# Mutations in a minibinder against a Betaproteobacteria coiled-coil protein

The starting design was a 63-residue minibinder that laid its first helix along the helices of its target, a coiled coil domain-containing protein from Betaproteobacteria.

Target sequence: MSKREDYLALMEKQLAEWKEQIEPLLAEAEQWEVRVKRQYETNIETLHTKRKEALQHLSDLQQANDENWEQIKTNTDAAWEALKEMTERLRTVKKK

Starting binder sequence: SSEKRLALEFILILYEMAKDIVQIMIIVEKNNNPDDSIIEALERDARDLQEEIEEIKKKIKAA

The predicted pose of the binder on its target:
């Protein structure tokens, strides 16, 4: 497999595994009043929908070719790092 | 032909997911002994991510 194919396969795996980092957060909503719980749950469900959409975009990208892959990889890395950083910050948020 | 647009769409949704996570952090902070300084920093993070989103959308239009 090319470096491009290896990278896209890694991204697919990371997005699939990312679901497991978010899933426990839904259980935390039970301790809040109903309006806040609903708002929290809606945002988590939106994330799940967007993950499925991201996997579809990745599948489409896996079928395409591009001569300038290095710039695409650089920009994709920046976006992935932003998502990963915010996910880790959320997972470490402690209730006061 | 359209790989650049496909890549931009993937990149866009990753930034949108990152912004959504910041919005969740704002919800958590507002409902757990809120600190205005923390909320302001999170709102700045959301604005920075929205700026990235808008730049990507412009590139998609041009692609």
């Amino acid at each position: 497999m090319s470096k491009r194919e290896d990278y896209l396969a890694l991204m697919e795996k990371q997005l699939a595994e990312w679901k497991e980092q978010i899933e426990p957060l839904l259980a935390e909503a039970e301790q809040w009043e109903v309006r806040v719980k609903r708002q929290y749950e809606t945002n988590i469900e939106t994330l799940h929908t967007k993950r499925k959409e991201a996997l579809q975009h990745l599948s489409d990208l896996q079928q395409a070719n591009d001569e300038n892959w290095e710039q695409i990889k650089t920009n994709t890395d920046a976006a992935w790092e932003a998502l990963k950083e915010m996910t880790e910050r959320l997972r470490t948020v402690k209730k006061k | 032909s359209s790989e650049k647009r496909l890549a931009l769409e993937f990149i866009l949704i990753l930034y949108e997911m990152a912004k959504d996570i910041v919005q969740i952090m704002i919800i958590v902070e507002k409902n757990n002994n809120p600190d205005d300084s923390i909320i302001e920093a999170l709102e700045r993070d959301a604005r920075d991510l929205q700026e990235e989103i808008e730049e990507i959308k412009k590139k998609i239009k041009a692609a």

Binder residues F10, L14, M17, I21, I24, M25 and V28 formed a nonpolar stripe, running from target M11 and L58, past W18, L47 and L83, to W32 and V93. Alongside it, binder D20 and E29 formed salt bridges with target K50 and K96, respectively. The binder's second helix reached target M86 and R89.

All structures and binding effects described here were predicted by computation, and none was measured in an experiment. Each mutant was made from the best design so far, and its mutations, all in the binder, were carried forward only if it outperformed that design.

## 1. M25F

M25F underperformed the starting design in silico by a wide margin. The methionine had rested against target M86, R89, L90 and V93. Phenylalanine kept all but M86, while binder I21 lost target T87 and binder I27 gained target Y40. A rigid ring may have been too bulky for a place that accommodated a flexible chain.

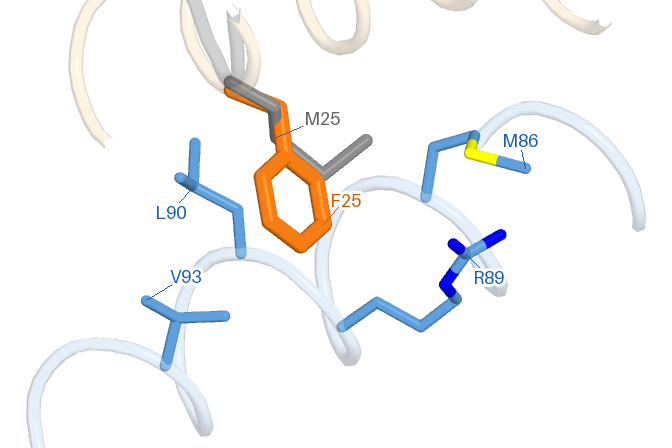
M25F beside target M86, R89, L90 and V93, with the old side chain in gray, the new one in orange and target residues in blue. The close-ups each come from a single predicted structure, whose polar contacts are dashed; the text counts only contacts that most of the models share.

## 2. M17F and M25F

Combining M17F with M25F gave a mutant that greatly underperformed in silico. Binder F17 lost the methionine's contact with target W18, binder F25 touched only target L90, and the binder shifted. Because M25F was already costly alone, the share due to M17F was unclear.

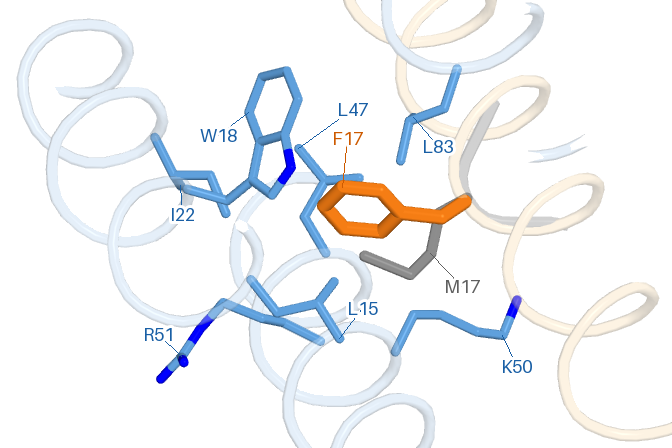
M17F among target residues including W18, L47, K50, R51 and L83.

## 3. M17E

In silico, M17E severely underperformed the starting design. The methionine had lain among target W18, L47, K50, R51 and L83, whereas the mutant could not be placed reliably on the target. Burying a carboxylate among nonpolar side chains probably cost more than the nearby lysine and arginine could repay.

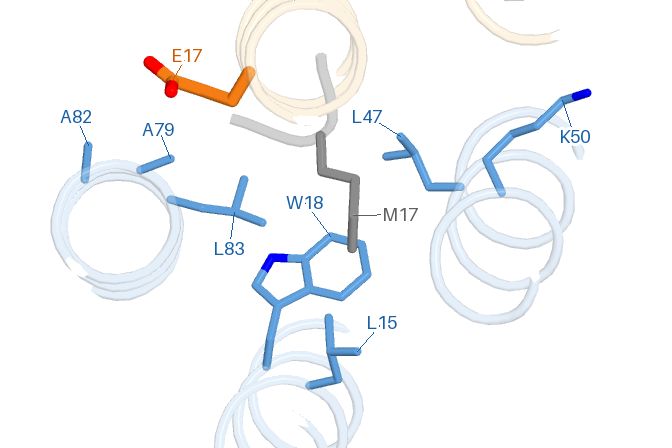
M17E with target W18, L47, K50, L83 and their neighbors.

## 4. L14S and N31F

The mutant carrying L14S and N31F underperformed heavily in silico. Binder L14 had contacted target A79 and W80, and binder N31 had met target V36, but no dependable binding arrangement emerged after the change. Replacing a central leucine with a small polar serine was a plausible cause, although neither mutation was tested alone.

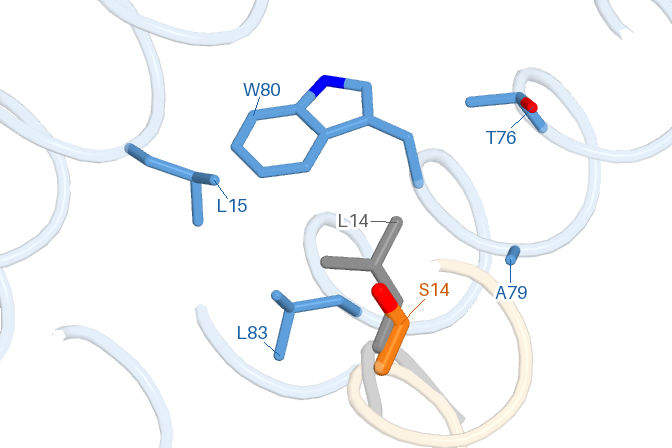
L14S near target A79, W80 and L83, with the mutant laid onto the earlier design's pose.

## 5. I13Y

With I13Y, the binder underperformed in silico. Tyrosine kept the isoleucine's contacts with target K50, E53 and A54, hydrogen-bonded to E53 and reached H57. Other hydrogen bonds appeared elsewhere, but binder F10 lost its contact with target H57. The new ring may have competed with F10 for that histidine, offsetting the added bonds.

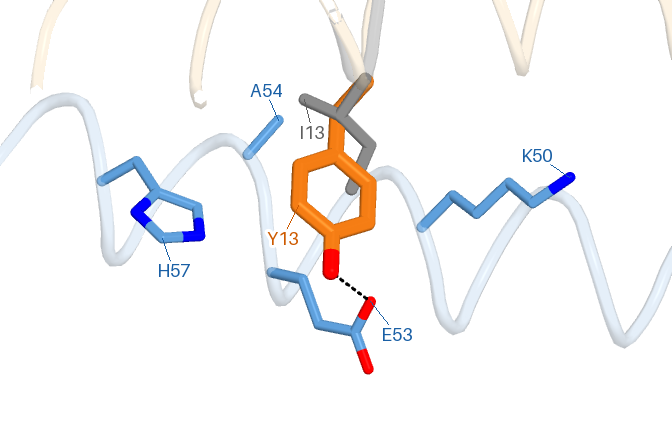
I13Y against target K50, E53, A54 and H57.

## 6. D45K

The charge reversal D45K matched the starting design in silico and was not retained. On the binder's second helix, the aspartate's salt bridge to target R89 gave way to a contact between lysine and target M86. Either the salt bridge contributed little, as is common near solvent, or the new packing compensated for it.

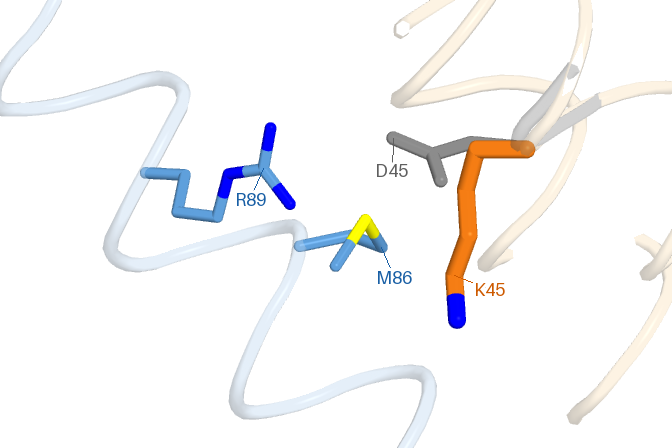
D45K beside target M86 and R89.

## 7. I11H and I21M

Together, I11H and I21M left performance in silico about unchanged. Binder H11 stayed against target N75 and T76 and added hydrogen bonding to T76. Binder M21 kept target W18, L47, M86, T87 and L90 and extended to I22. Both side chains appeared compatible with their surroundings, but the extra contacts brought no net predicted benefit.

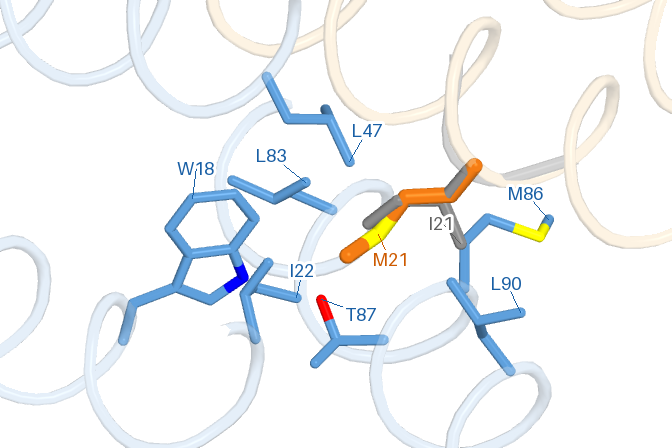
I21M among target residues including W18, I22, L47, M86 and L90.

## 8. F10E and M17V

Pairing F10E with M17V made the binder underperform drastically in silico. Binder F10 had filled a site lined by target M11, L15, A54, H57, L58 and T76, and binder M17 had reached target W18 and L83. The mutant's position on the target was uncertain. Charge in a largely nonpolar site, the shorter reach of valine, or both could have been responsible.

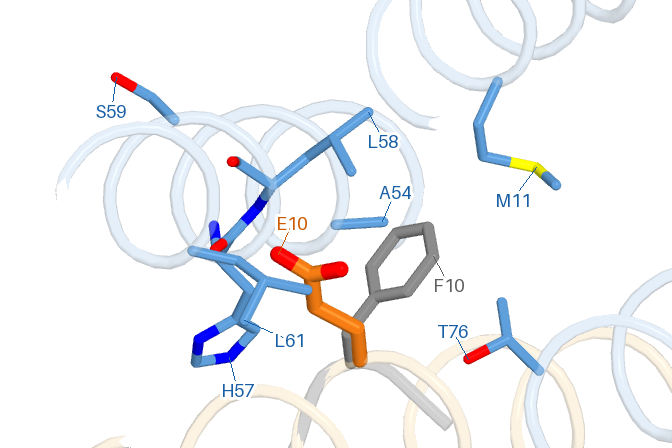
F10E near target M11, A54, H57, L58 and T76, with the mutant laid onto the earlier design's pose.

## 9. F10E and I21L

The combination of F10E and I21L underperformed the starting design in silico. The binder adopted a different pose, with its E10 against target I44, L47 and L90 and its L21 against target A79 and W80. This suggested that glutamate was ill suited to the phenylalanine's site, though the rearrangement could not be assigned to either mutation alone.

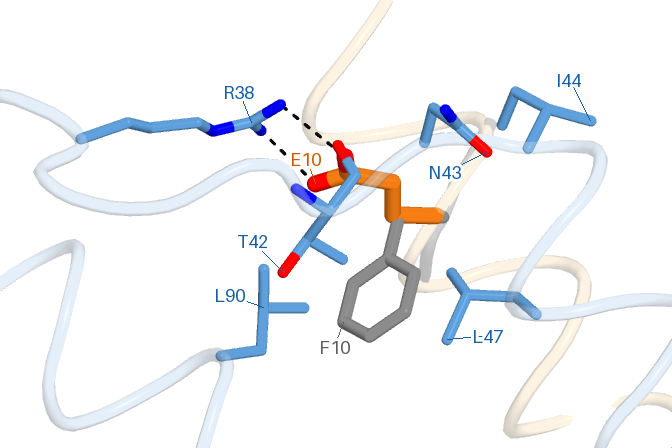
F10E near target I44, L47 and L90, with the old binder laid onto the new pose.

## 10. I24V

I24V performed on a par with the starting design in silico. Valine remained against target Y40, N43, I44 and L90 but no longer reached L47, and binder I13 lost target E53. The smaller branched side chain apparently preserved enough of the nonpolar packing.

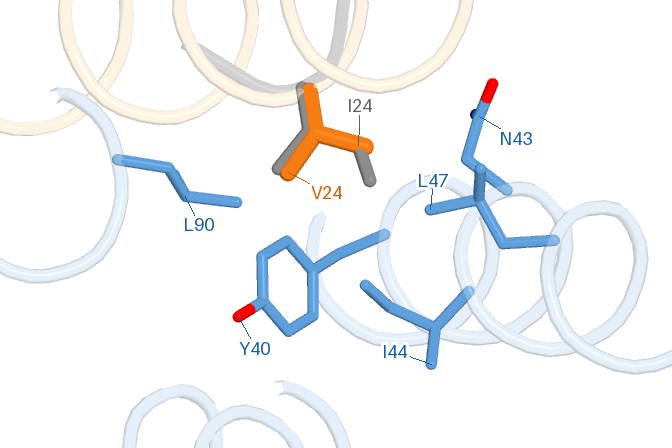
I24V with target Y40, N43, I44, L47 and L90.

## 11. I13N and E16P

A mutant with I13N and E16P substantially underperformed in silico. Binder N13 lost target K50 and hydrogen-bonded to target H57, while binder P16 still touched K50. Farther along, binder A18, D20 and I24 lost packing against target A82, K50 and L47, respectively. Proline lacks the backbone NH that helical hydrogen bonding requires and may have distorted the helix, although its effect was not isolated.

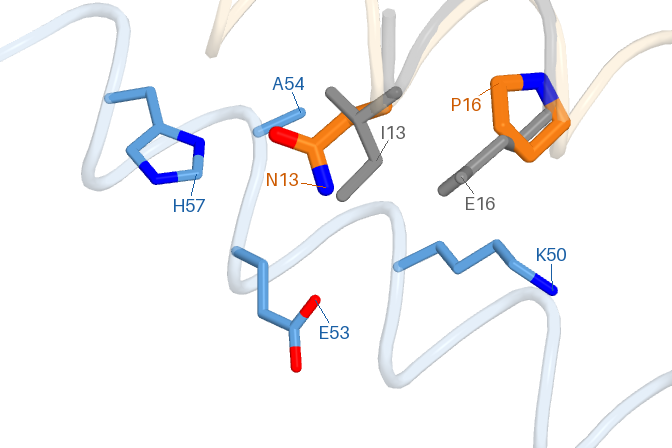
I13N and E16P beside target K50, E53, A54 and H57.

## 12. A18L

A18L underperformed in silico, and the deficit was large. Leucine kept the alanine's contacts with target A82 and L83 and added M86, but binder Y15 lost target A82. The helices probably approached too closely here to accept a larger side chain without strain.

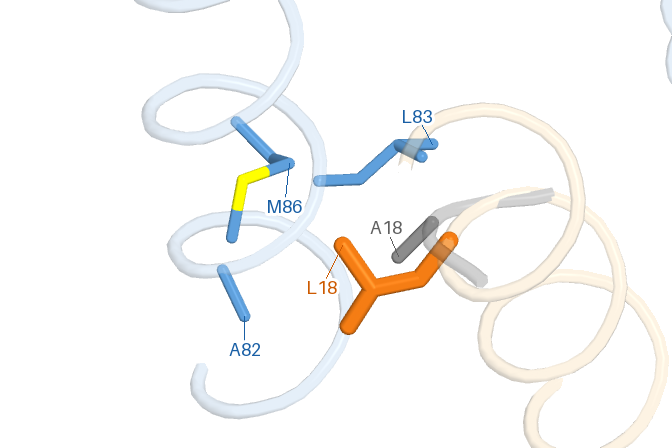
A18L facing target A82, L83 and M86.

## 13. M25A

M25A outperformed the starting design in silico and became the best design so far. Alanine touched only target L90, giving up M86, R89 and V93. Binder A18 gained target M86 and binder V28 gained target K94, while binder I13 lost target E53 and binder D20 and I24 lost target L47. Given the poor result with phenylalanine, a likely explanation was that less bulk let the helix settle more comfortably.

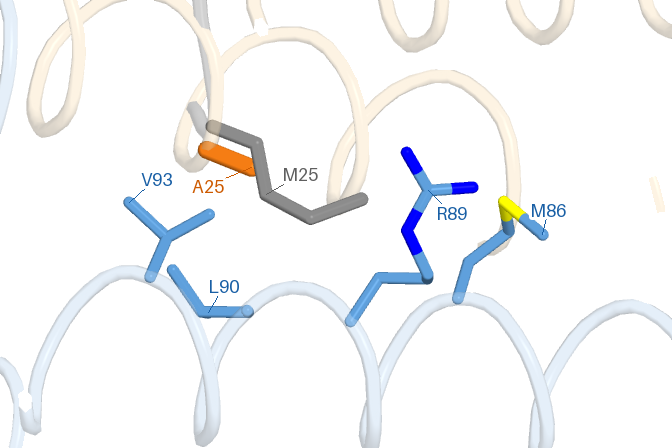
M25A beside target M86, R89, L90 and V93.

## 14. Q23G and N31Q

Adding Q23G and N31Q to the M25A design made no appreciable difference in silico. Binder Q23 had only grazed target N43, and glycine made no persistent contact. Binder Q31 lay against target W32 and V36, as the asparagine had. The interface was thus largely preserved, and neither mutation was kept.

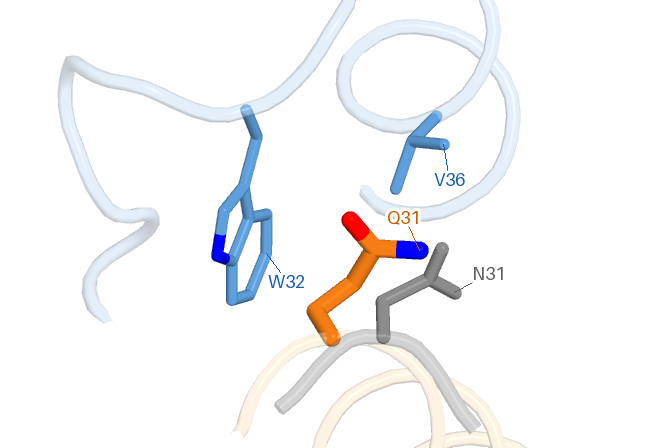
N31Q next to target W32 and V36.

## 15. I11L and M17F

With I11L and M17F, the binder underperformed the M25A design in silico by a large margin. Binder L11 kept target N75 but lost T76. Binder F17 touched the same target residues as the methionine, while binder L6 and A18 lost target L61 and M86, respectively. These modest changes did not clearly explain the drop; the ring may have fitted poorly, but I11L could also have contributed.

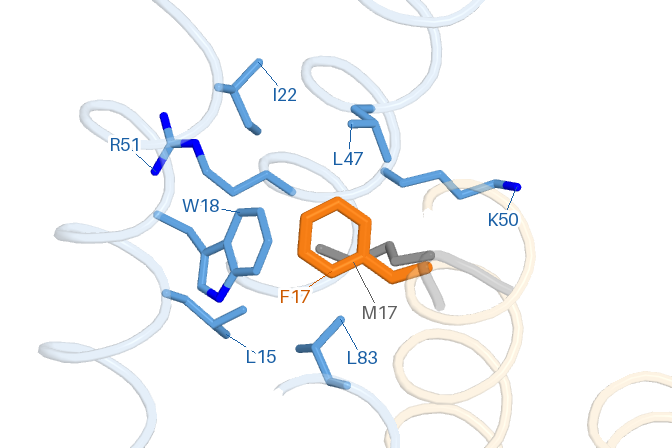
M17F surrounded by target residues including W18, L47, K50, R51 and L83.

## 16. L6A and F10W

L6A and F10W together outperformed the M25A design in silico, and both joined M25A in the best design so far. Binder A6 gave up the leucine's contacts with target D60 and L61. Binder W10 kept most of the phenylalanine's target partners, lost L15, reached L61 and hydrogen-bonded to T76. Elsewhere, binder N32 gained a hydrogen bond to target W32. The indole, a larger ring with an NH donor, may have used room freed at position 6, but the two mutations were not tested separately.

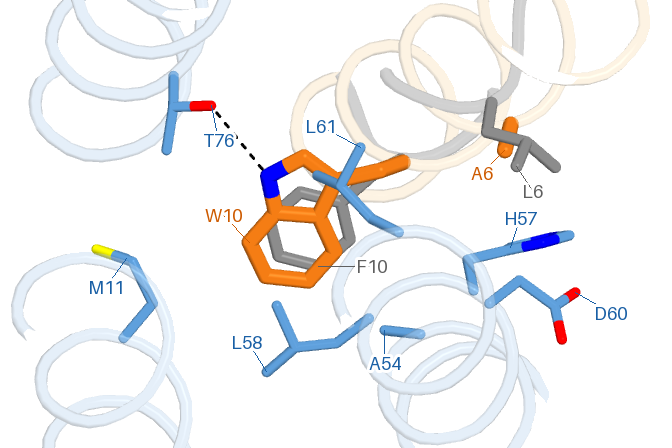
F10W and L6A with target M11, A54, H57, L58, D60, L61 and T76.

## 17. I24M and N31I

Introducing I24M and N31I produced a mutant that severely underperformed the best design so far in silico. The pose changed: binder residue 24 left target L26, Y40, N43, I44 and L90 for distant L58 and L61. Binder residue 31, formerly against target W32 and V36, had no stable partner. Losing either the branched isoleucine or the polar asparagine might have disfavored the original arrangement.

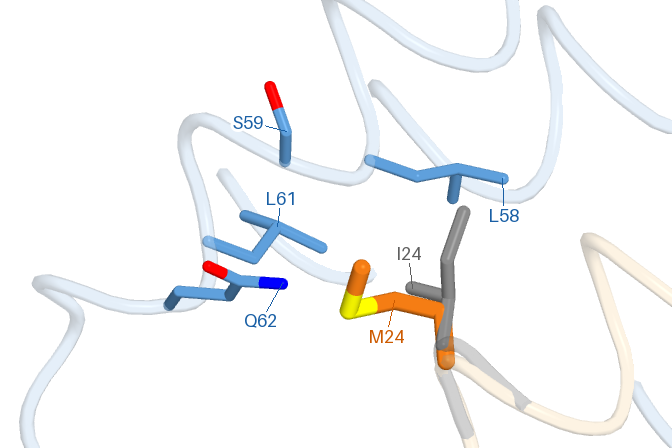
I24M near target L58, S59, L61 and Q62, with the old binder laid onto the new pose.

## 18. A25F

In silico, A25F greatly underperformed the best design so far. Phenylalanine contacted target M86, R89 and V93 in addition to L90, but binder Y15, I21 and I24 lost target A82, I22 and L26, respectively. The ring seemed to prop the helices apart, consistent with the predicted order of alanine over methionine over phenylalanine here.

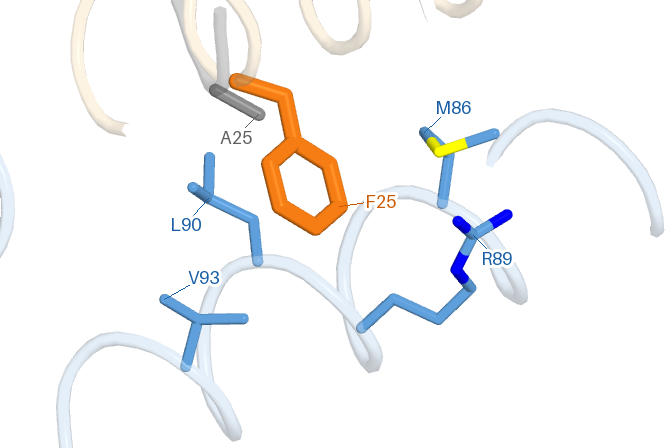
A25F against target M86, R89, L90 and V93.

## 19. I13V and D20E

The I13V and D20E mutant was level with the best design so far in silico and was not kept. Binder V13 retained target K50, A54 and H57. Binder E20 gave up the salt bridge to target K50, instead hydrogen-bonding to target N43 and lying against T46 and L47. Binder E16 took over the pairing with K50, which may have offset the loss.

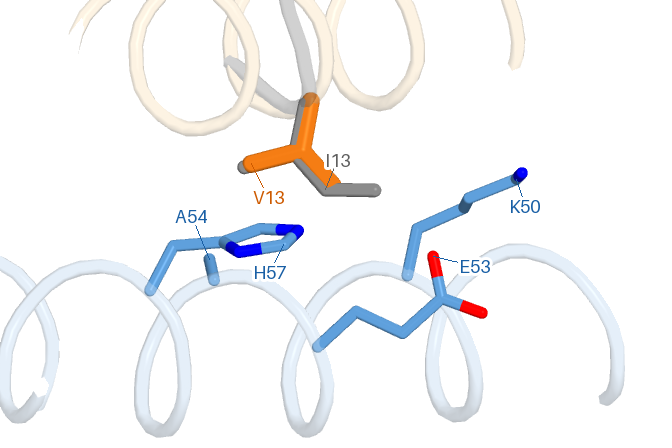
I13V beside target K50, E53, A54 and H57.

## The final design and what the predictions favor

The best design overall was mutant 16, which carried L6A, F10W and M25A. It far outperformed the starting design in silico, and its interface was predicted with confidence.

Final binder sequence: SSEKRAALEWILILYEMAKDIVQIAIIVEKNNNPDDSIIEALERDARDLQEEIEEIKKKIKAA

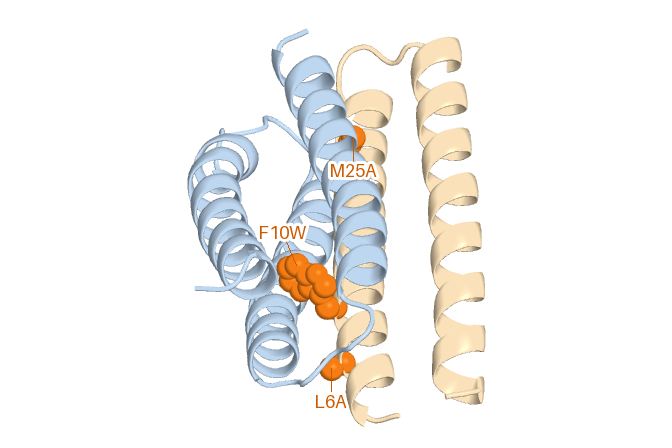
The whole final complex, with the target in pale blue, the binder in pale orange and side chains that differ from the start as orange spheres.

Against this target, the predictions favored a continuous helix with a nonpolar face carried by binder positions 10, 14, 17, 21, 24 and 28. Position 10 suited an aromatic ring, best as tryptophan hydrogen-bonded to target T76 and accompanied by alanine at position 6. Leucine at 14, against target A79 and W80, and methionine at 17, against target W18, L47 and L83, were never replaced without a large predicted loss, although only M17E was tested alone. Position 21 accepted isoleucine or methionine, and position 24 isoleucine or valine; binder V28 was never varied. At positions 18 and 25, facing target L83 and L90, alanine was favored.

The edges were more forgiving: the tested changes to binder D20, Q23 and D45 occurred in mutants with little predicted difference, even when a salt bridge was lost. The predictions argued against bulk at 18 and 25, tyrosine at 13 and glutamate at 17. Less directly, paired mutations argued against glutamate at 10, serine at 14 and proline within the helix. Overall, they favored side chains sized to the available space over those that simply added contacts.